The target is bacterial 3-methyl-2-oxobutanoate hydroxymethyltransferase.

Target sequence: MQRVTTTQLLKKKARAEKIVMIAAYDYPTAVLADEAGVDSVLVGDSLGMVVLGYETTLPVTLDDMIHHTRAVVRGAQRALVAVDLPFLTYQTGTADAVRNAGRLLQEGASAVKLEGGVDICPQVRALVSAGIPVIGHLGLTPQSIHVFGGYKLQGRDEEAAQRILSDAQALEHSGAFSIVLECIPEDLAARITASLSIPTIGIGAGVHCDGQVLVLHDLLGIAGKVKPRFVKQYARLGNVIREAMEQYAREVREGKFPGPEHSFTSEEPVTPSLTSAKKP

Starting binder sequence: MEKQFHLKLRFQIKGGKWRKALEMYFLADSDEEAEEAVRRIVKQAEDQHKPKVKDFKVKAELEEVELEEQ

Modelled complex:
Amino acid sequence: MQRVTTTQLLKKKARAEKIVMIAAYDYPTAVLADEAGVDSVLVGDSLGMVVLGYETTLPVTLDDMIHHTRAVVRGAQRALVAVDLPFLTYQTGTADAVRNAGRLLQEGASAVKLEGGVDICPQVRALVSAGIPVIGHLGLTPQSIHVFGGYKLQGRDEEAAQRILSDAQALEHSGAFSIVLECIPEDLAARITASLSIPTIGIGAGVHCDGQVLVLHDLLGIAGKVKPRFVKQYARLGNVIREAMEQYAREVREGKFPGPEHSFTSEEPVTPSLTSAKKP
Amino acid sequence: MEKQFHLKLRFQIKGGKWRKALEMYFLADSDEEAEEAVRRIVKQAEDQHKPKVKDFKVKAELEEVELEEQ
Repeated sequence: MQRVTTTQLLKKKARAEKIVMIAAYDYPTAVLADEAGVDSVLVGDSLGMVVLGYETTLPVTLDDMIHHTRAVVRGAQRALVAVDLPFLTYQTGTADAVRNAGRLLQEGASAVKLEGGVDICPQVRALVSAGIPVIGHLGLTPQSIHVFGGYKLQGRDEEAAQRILSDAQALEHSGAFSIVLECIPEDLAARITASLSIPTIGIGAGVHCDGQVLVLHDLLGIAGKVKPRFVKQYARLGNVIREAMEQYAREVREGKFPGPEHSFTSEEPVTPSLTSAKKP
Repeated sequence: MEKQFHLKLRFQIKGGKWRKALEMYFLADSDEEAEEAVRRIVKQAEDQHKPKVKDFKVKAELEEVELEEQ
């Protein structure tokens, strides 16, 4: 079995084939993402919010990322596994960036992602020189970039647009093999994508990127509270999960579960095959 | 009535220059709710990183911004 490579992602851009990335954080969902045929699974620091219940990603540690990377790598046998370097693991210098990324690759990750533009290019160059593939990440927080007026931002948007475009080109020059573009105008994402040889992966950046990424909990409808405009929910899994747990709780309280088919008595011989669940 | 806020969070290590940690927009029902949310966010970051990173400091700039209508 051959894992998706960075070279294959570059070829997808050259062939105008879209790249599919999903951020996922555990073994069973990594297995399902792989079976669904995604190109890449990202172990994103967004697990801070959707798994760990933090209000931001800032408390996420390298140990958190290692823990989840191990699980995802076991589950995703084909997809390229990329992993976020969390806050304070690369801003502290190039030596830290390389050491911390190396620990993630030792767990089976194929690439790391970090956020920043020109200011983080020394880290990108150091990582690439160490043989560690790098995904850049540019854009704004997941608030609406255009607050309904649109036109008011044209002059200021062009200055910000030029900085983002310049940052993207600097990241490519420094050796990044891909860049995530988050919450930027669709036309800016198209300009950036056209100016680069490396693929862009959009989230809230429109259809013109070379690929897309969504957080699994968002696309499944688990996250619950606030749905960003750029998220399409492909399922309402939060409702399904809650309703299943409610039925279970109701049946326990009413004495309906367990029934005889889920129970053993001292008077029955062992009739069903007991499978290999034995532990030492 | 909900208000919108713009949070800029910056960090410093070893007395160096202040760098971006987080920038976000969020809704709260009052100035007091927004300030409490910022205190929680700062505390979570400090609790996690202060024991491990020498002279780690965080500062927040919070500004109410207008909600725009379509």

All structures and binding effects described here are computed predictions, and none has been measured.

## Variant 1: position 23

Compare the starting binder with a variant changing glutamate 23 to aspartate: which is predicted to bind more tightly? Neither; they look equivalent. On the binder's second strand, Glu23 only grazes target Thr141, and the shorter Asp23 grazes target Leu140, so little seems at stake. The starting binder remains the working design.

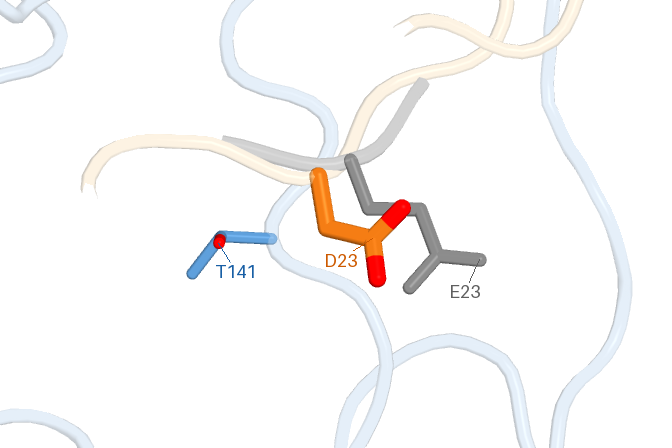
Glutamate 23 to aspartate near target Thr141, with the old side chain gray, the new one orange and target residues blue. These views use one predicted model apiece and draw its polar contacts as dashes; only those that persist from model to model count as bonds in the text.

## Variant 2: position 45

Does changing alanine 45 to aspartate compromise predicted binding? Yes, it does. Both side chains rest against target Leu58 from the binder's helix, but aspartate probably pays for bringing a charge against a hydrophobic surface. Ala45 stays.

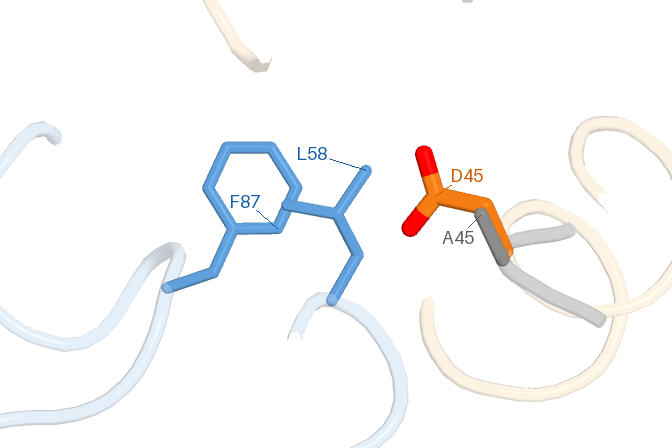
Alanine 45 to aspartate, with target Leu58 and Phe87.

## Variant 3: positions 27, 49 and 66

Does changing leucine 27 to glutamate, histidine 49 to lysine and glutamate 66 to proline reduce predicted affinity? Yes, it reduces it.

In the binder's helix, His49 hydrogen-bonds to the backbone of target Leu58 and packs against Phe87 and Leu88. Lys49 keeps the Leu88 contact but bonds to the backbones of Val60 and Phe87 instead. The binder shifts, its Val53 reaching target Leu88 while its Gln48 loses the hydrogen bond to Pro59 and contact with Thr61. Positions 27 and 66 make no lasting contact either way, though they could share the blame. None of the replacements is kept.

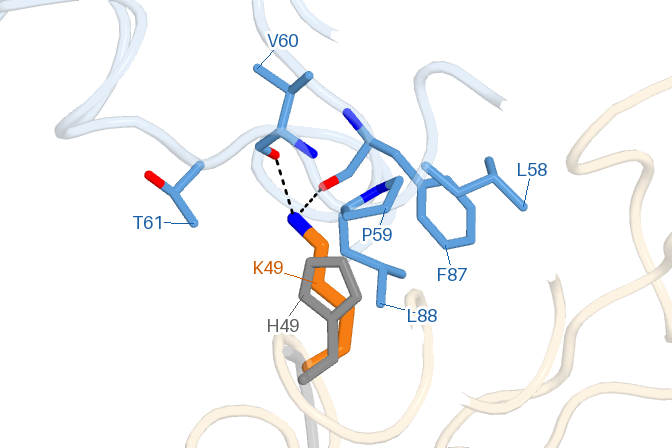
Histidine 49 to lysine, with target Leu58 through Thr61, Phe87 and Leu88.

## Variant 4: position 22

Suppose leucine 22 were changed to isoleucine. Would the model give a poorer binder? No, one about as good as before. From the second strand, either side chain covers target Thr56 and Leu58, as suits their similar size and hydrophobicity. Isoleucine also touches target Gln143, to no clear benefit, and Leu22 stays.

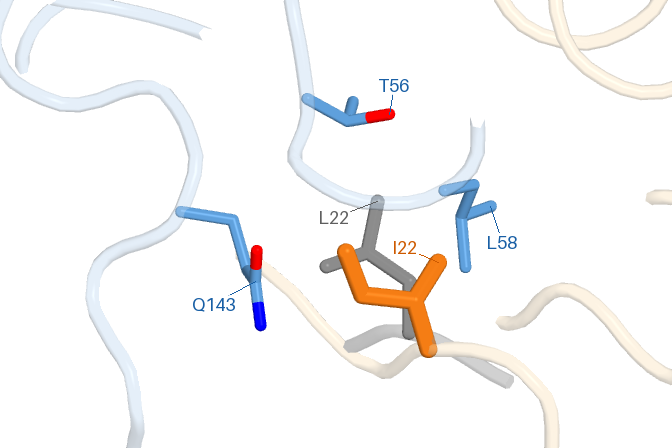
Leucine 22 to isoleucine, with target Thr56, Leu58 and Gln143.

## Variant 5: positions 21 and 25

What does changing alanine 21 to lysine and tyrosine 25 to tryptophan do to the predicted strength of the complex? It weakens it greatly. Both lie on the second strand, where Ala21 packs against target Phe87 and Tyr25 has no consistent partner. The variant cannot be placed reliably on the target, so its contacts are unknown. A long, charged lysine may suit Phe87 poorly, but tryptophan's bulk could also matter. Both are dropped.

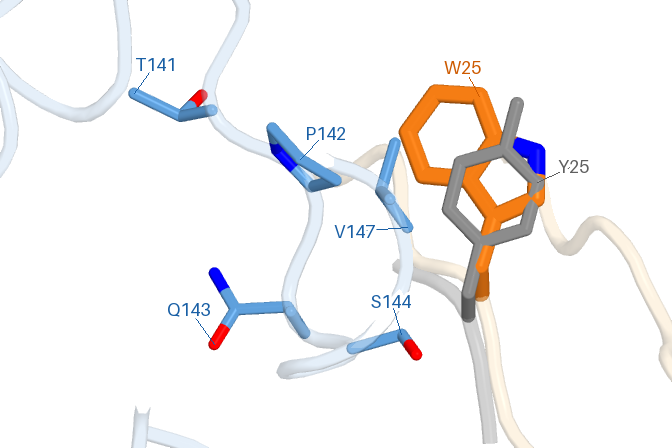
Tyrosine 25 to tryptophan, with target Thr141 through Ser144 and Val147.

## Variant 6: positions 37 and 44

True or false: changing alanine 37 to arginine and glutamine 44 to glutamate costs some predicted binding. False; binding improves.

Along the binder's helix, Ala37 has no regular contact, whereas the long, positive Arg37 forms a salt bridge with target Glu55. Gln44 only brushes target Tyr54, Glu55 and Pro59, but Glu44 packs against Tyr54 and Glu55 and hydrogen-bonds to the Glu55 backbone. Binder Ile41 also meets Glu55. A firmer hold on this loop plausibly explains the gain, though the credit cannot be divided. This becomes the working design.

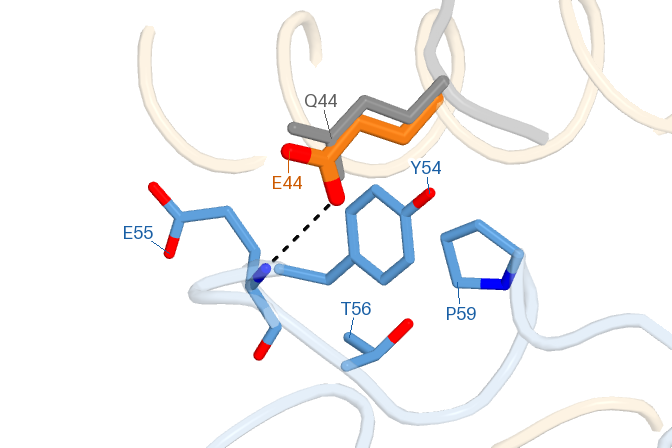
Glutamine 44 to glutamate, with target Tyr54, Glu55, Thr56 and Pro59.

## Variant 7: positions 21 and 70

Which is predicted to bind more tightly, the working design or a variant changing alanine 21 to methionine and glutamine 70 to phenylalanine? The working design.

Met21 touches target Leu58 and Phe87, just as Ala21 now does. At the binder's tail, Gln70 lies against target Phe148, while Phe70 packs against Pro142 and hydrogen-bonds through its backbone to Arg229. The binder moves, its Arg40 losing packing with Glu55 and its Glu44 losing the Tyr54 contact and the hydrogen bond to Glu55. Either larger side chain might be prying that loop loose, and neither is kept.

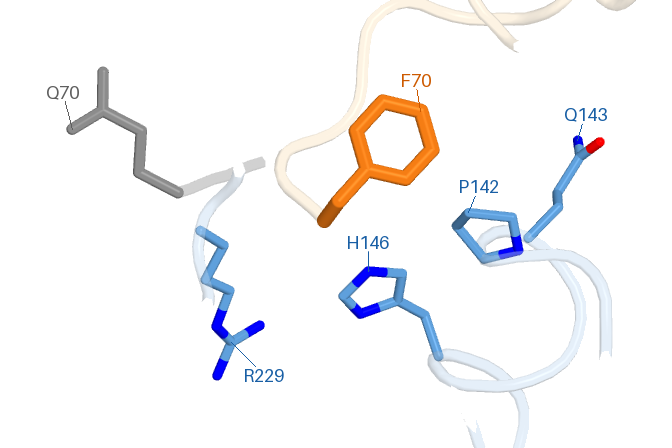
Glutamine 70 to phenylalanine, with the old binder laid onto the new pose beside target Pro142, Gln143, His146 and Arg229.

## Variant 8: positions 42, 45 and 49

Does changing valine 42 to isoleucine, alanine 45 to valine and histidine 49 to glutamine compromise predicted binding? No, it is an improvement.

All are in the helix, with position 42 making no stable target contact before or after. Ala45 by now scarcely reaches target Leu58, whereas the larger, nonpolar Val45 packs against Leu58 and Pro59. Gln49 gives up histidine's Phe87 contact, keeps Leu88 and the hydrogen bond to the Leu58 backbone, and adds one to the Val60 backbone.

As the binder resettles, its Lys52 meets target Thr61 and forms a salt bridge with Asp63, and its Val53 reaches Leu88. Binder Gln48 loses its Pro59 hydrogen bond and Thr61 contact. A closer fit along this loop may outweigh those losses, and the replacements enter the working design together.

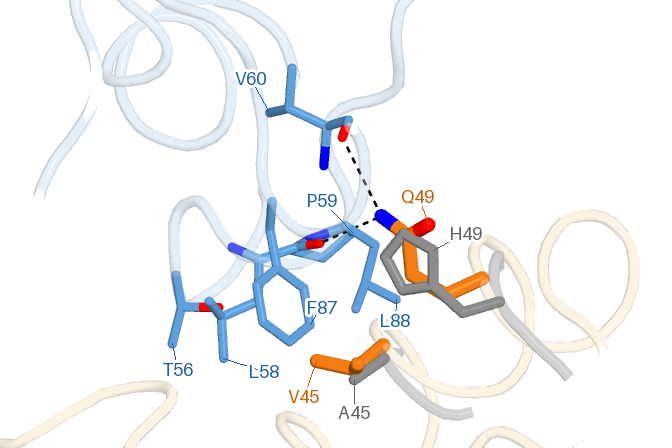
Histidine 49 to glutamine and alanine 45 to valine, with target Thr56, Leu58, Pro59, Val60, Phe87 and Leu88.

## Variant 9: positions 37, 52 and 56

Does changing arginine 37 to histidine, lysine 52 to threonine and phenylalanine 56 to tyrosine reduce predicted affinity? Yes, sharply.

The shorter, mostly neutral His37 loses the salt bridge to target Glu55, and Thr52 loses both Asp63 and Thr61. On the third strand, Phe56 packs against target Phe87 and Leu88, but the more polar Tyr56 keeps only Leu88. Binder Arg40 also loses its bridge to Glu55. New contacts from binder Ile13 to Gln91 and Gln48 to Tyr54 apparently cannot compensate. The working design stands.

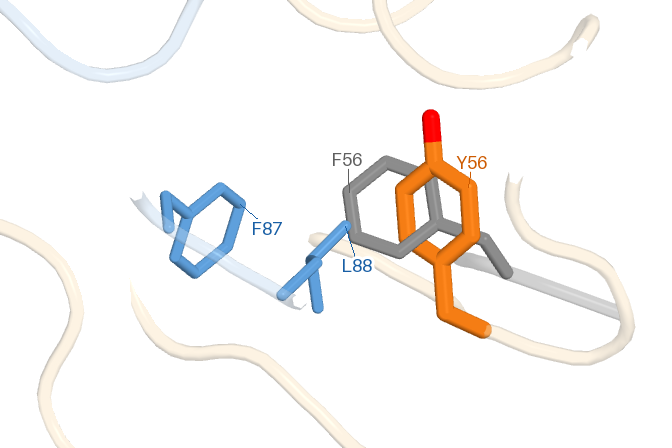
Phenylalanine 56 to tyrosine, with target Phe87 and Leu88.

## Variant 10: position 4

Suppose glutamine 4 were changed to leucine. Would the binder be predicted to be poorer? No, better. On the first strand, Gln4 lies against target His146, while Leu4 packs against Phe148, a natural partner for a hydrophobic side chain. Binder Leu67 also reaches target Ile145, and binder Glu23 gains packing with Pro142 and a salt bridge to Arg156. The replacement seems to settle this whole side of the interface, and it joins the working design.

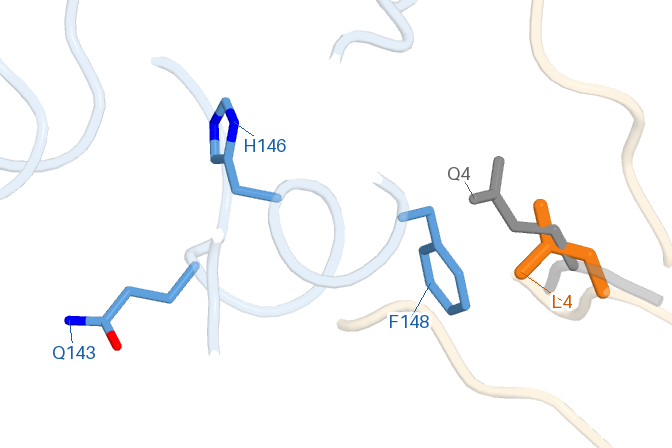
Glutamine 4 to leucine, with target Gln143, His146 and Phe148.

## Variant 11: positions 22 and 56

What does changing leucine 22 to arginine and phenylalanine 56 to tyrosine do to the modelled complex? It weakens it severely. Leu22 covers target Thr56 and Leu58, and Phe56 covers Phe87 and Leu88, but the variant finds no dependable binding position. Adding a charge and a hydroxyl to these largely nonpolar contacts is a likely cause. Tyr56 has now appeared in two large setbacks, though never alone. Both replacements are discarded.

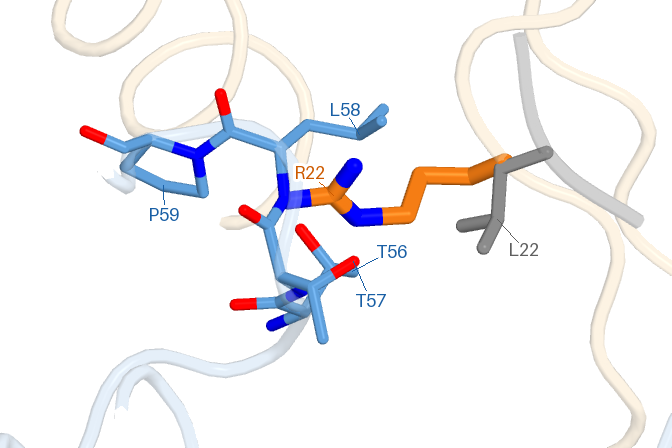
Leucine 22 to arginine, with the variant laid onto the earlier design's pose beside target Thr56 through Pro59.

## Variant 12: positions 42, 44 and 49

True or false: changing isoleucine 42 to valine, glutamate 44 to glutamine and glutamine 49 to histidine costs some predicted binding. True; binding declines.

Val42 likewise stays clear of the target, and Gln44 reproduces the contacts of Glu44. His49 adds packing with target Pro59 and Phe87 but lacks the hydrogen bond to the Val60 backbone. Binder Ala21 also loses Leu58, and binder Glu23 loses Pro142 and Arg156. Position 49 is a plausible cause, but is not tested alone. The working design is unchanged.

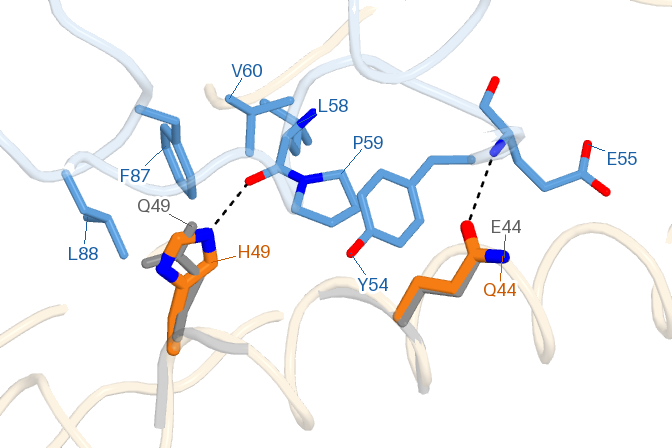
Glutamine 49 to histidine and glutamate 44 to glutamine, with target Tyr54, Glu55, Leu58, Pro59, Val60, Phe87 and Leu88.

## Variant 13: positions 4, 13 and 48

Compare the working design with a variant changing leucine 4 to phenylalanine, isoleucine 13 to tryptophan and glutamine 48 to asparagine: which is predicted to bind more tightly? They look equivalent.

Phe4 keeps target Phe148 and adds Ile145, while Trp13 rests on Thr92 as Ile13 does. Asn48 retains the Pro59 packing and adds hydrogen bonds to its backbone and to Tyr54. Binder Glu69 also bonds to target Tyr151. These contacts do not explain the absence of a gain, and the variant is set aside.

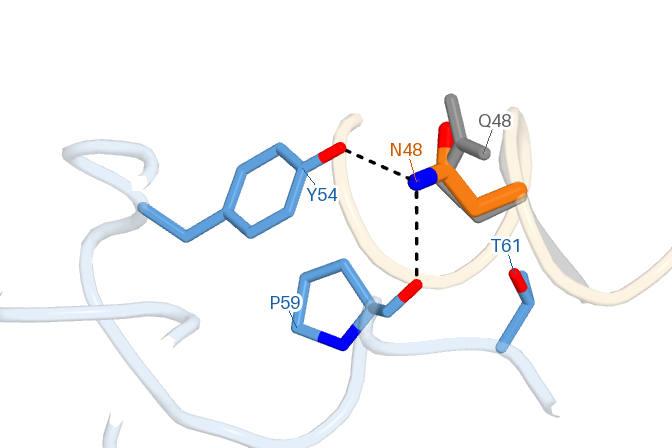
Glutamine 48 to asparagine, with target Tyr54, Pro59 and Thr61.

## Variant 14: position 37

Does changing arginine 37 to lysine compromise predicted binding? No, it matches the working design. Lysine preserves the salt bridge to target Glu55, suggesting that either long, positive side chain serves. Binder Tyr25 gains packing with target Ser144, while the binder's Glu23 bridge to Arg156 and Leu67 contact with Ile145 disappear. Arg37 stays.

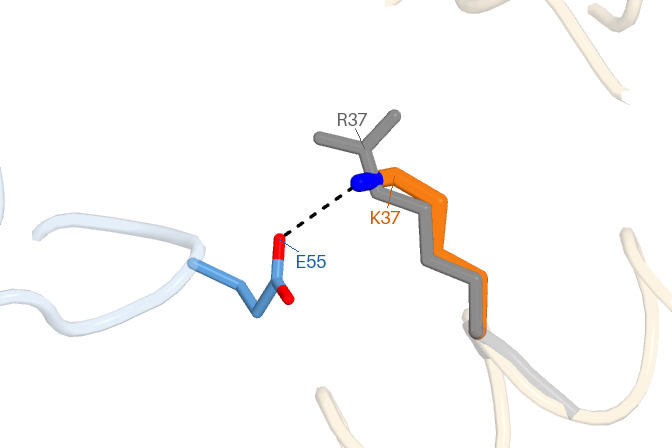
Arginine 37 to lysine, with target Glu55.

## What the target favors

The best design is variant 10, predicted to bind far better than the start. It carries Leu4, Arg37, Ile42, Glu44, Val45 and Gln49.

Final binder sequence: MEKLFHLKLRFQIKGGKWRKALEMYFLADSDEEAEERVRRIIKEVEDQQKPKVKDFKVKAELEEVELEEQ

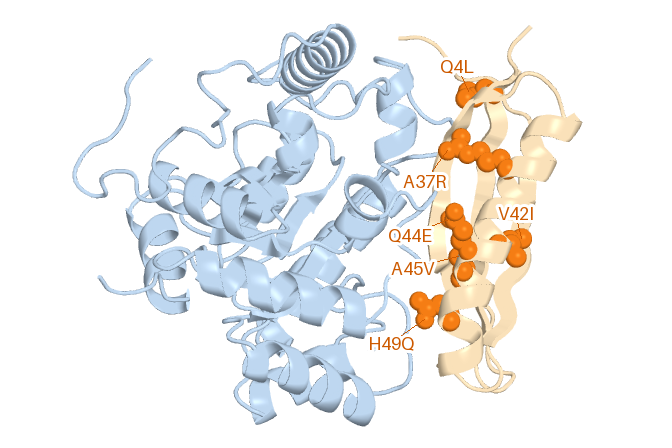
The whole final complex, with the target pale blue, the binder pale orange and side chains that differ from the start as orange spheres.

The predictions favor nonpolar cover for target Leu58, Phe87 and Leu88, supplied by binder Phe11, Ala21, Val45, Phe56 and leucine or isoleucine at 22. They also favor a hydrophobic residue at binder position 4, facing target Phe148.

Among polar contacts, the favored designs meet target Glu55 with Arg40 and arginine or lysine at 37, and Asp63 with Lys52. Binder Glu44 and Gln49 hydrogen-bond to the backbone of the target's loop at Glu55, Leu58 and Val60.

The predictions disfavor aspartate at binder position 45. Less certainly, since these come only in combinations, they argue against long side chains at 21, arginine at 22, lysine or histidine in place of Gln49, tyrosine at 56, and removing the positive charges at 37 and 52.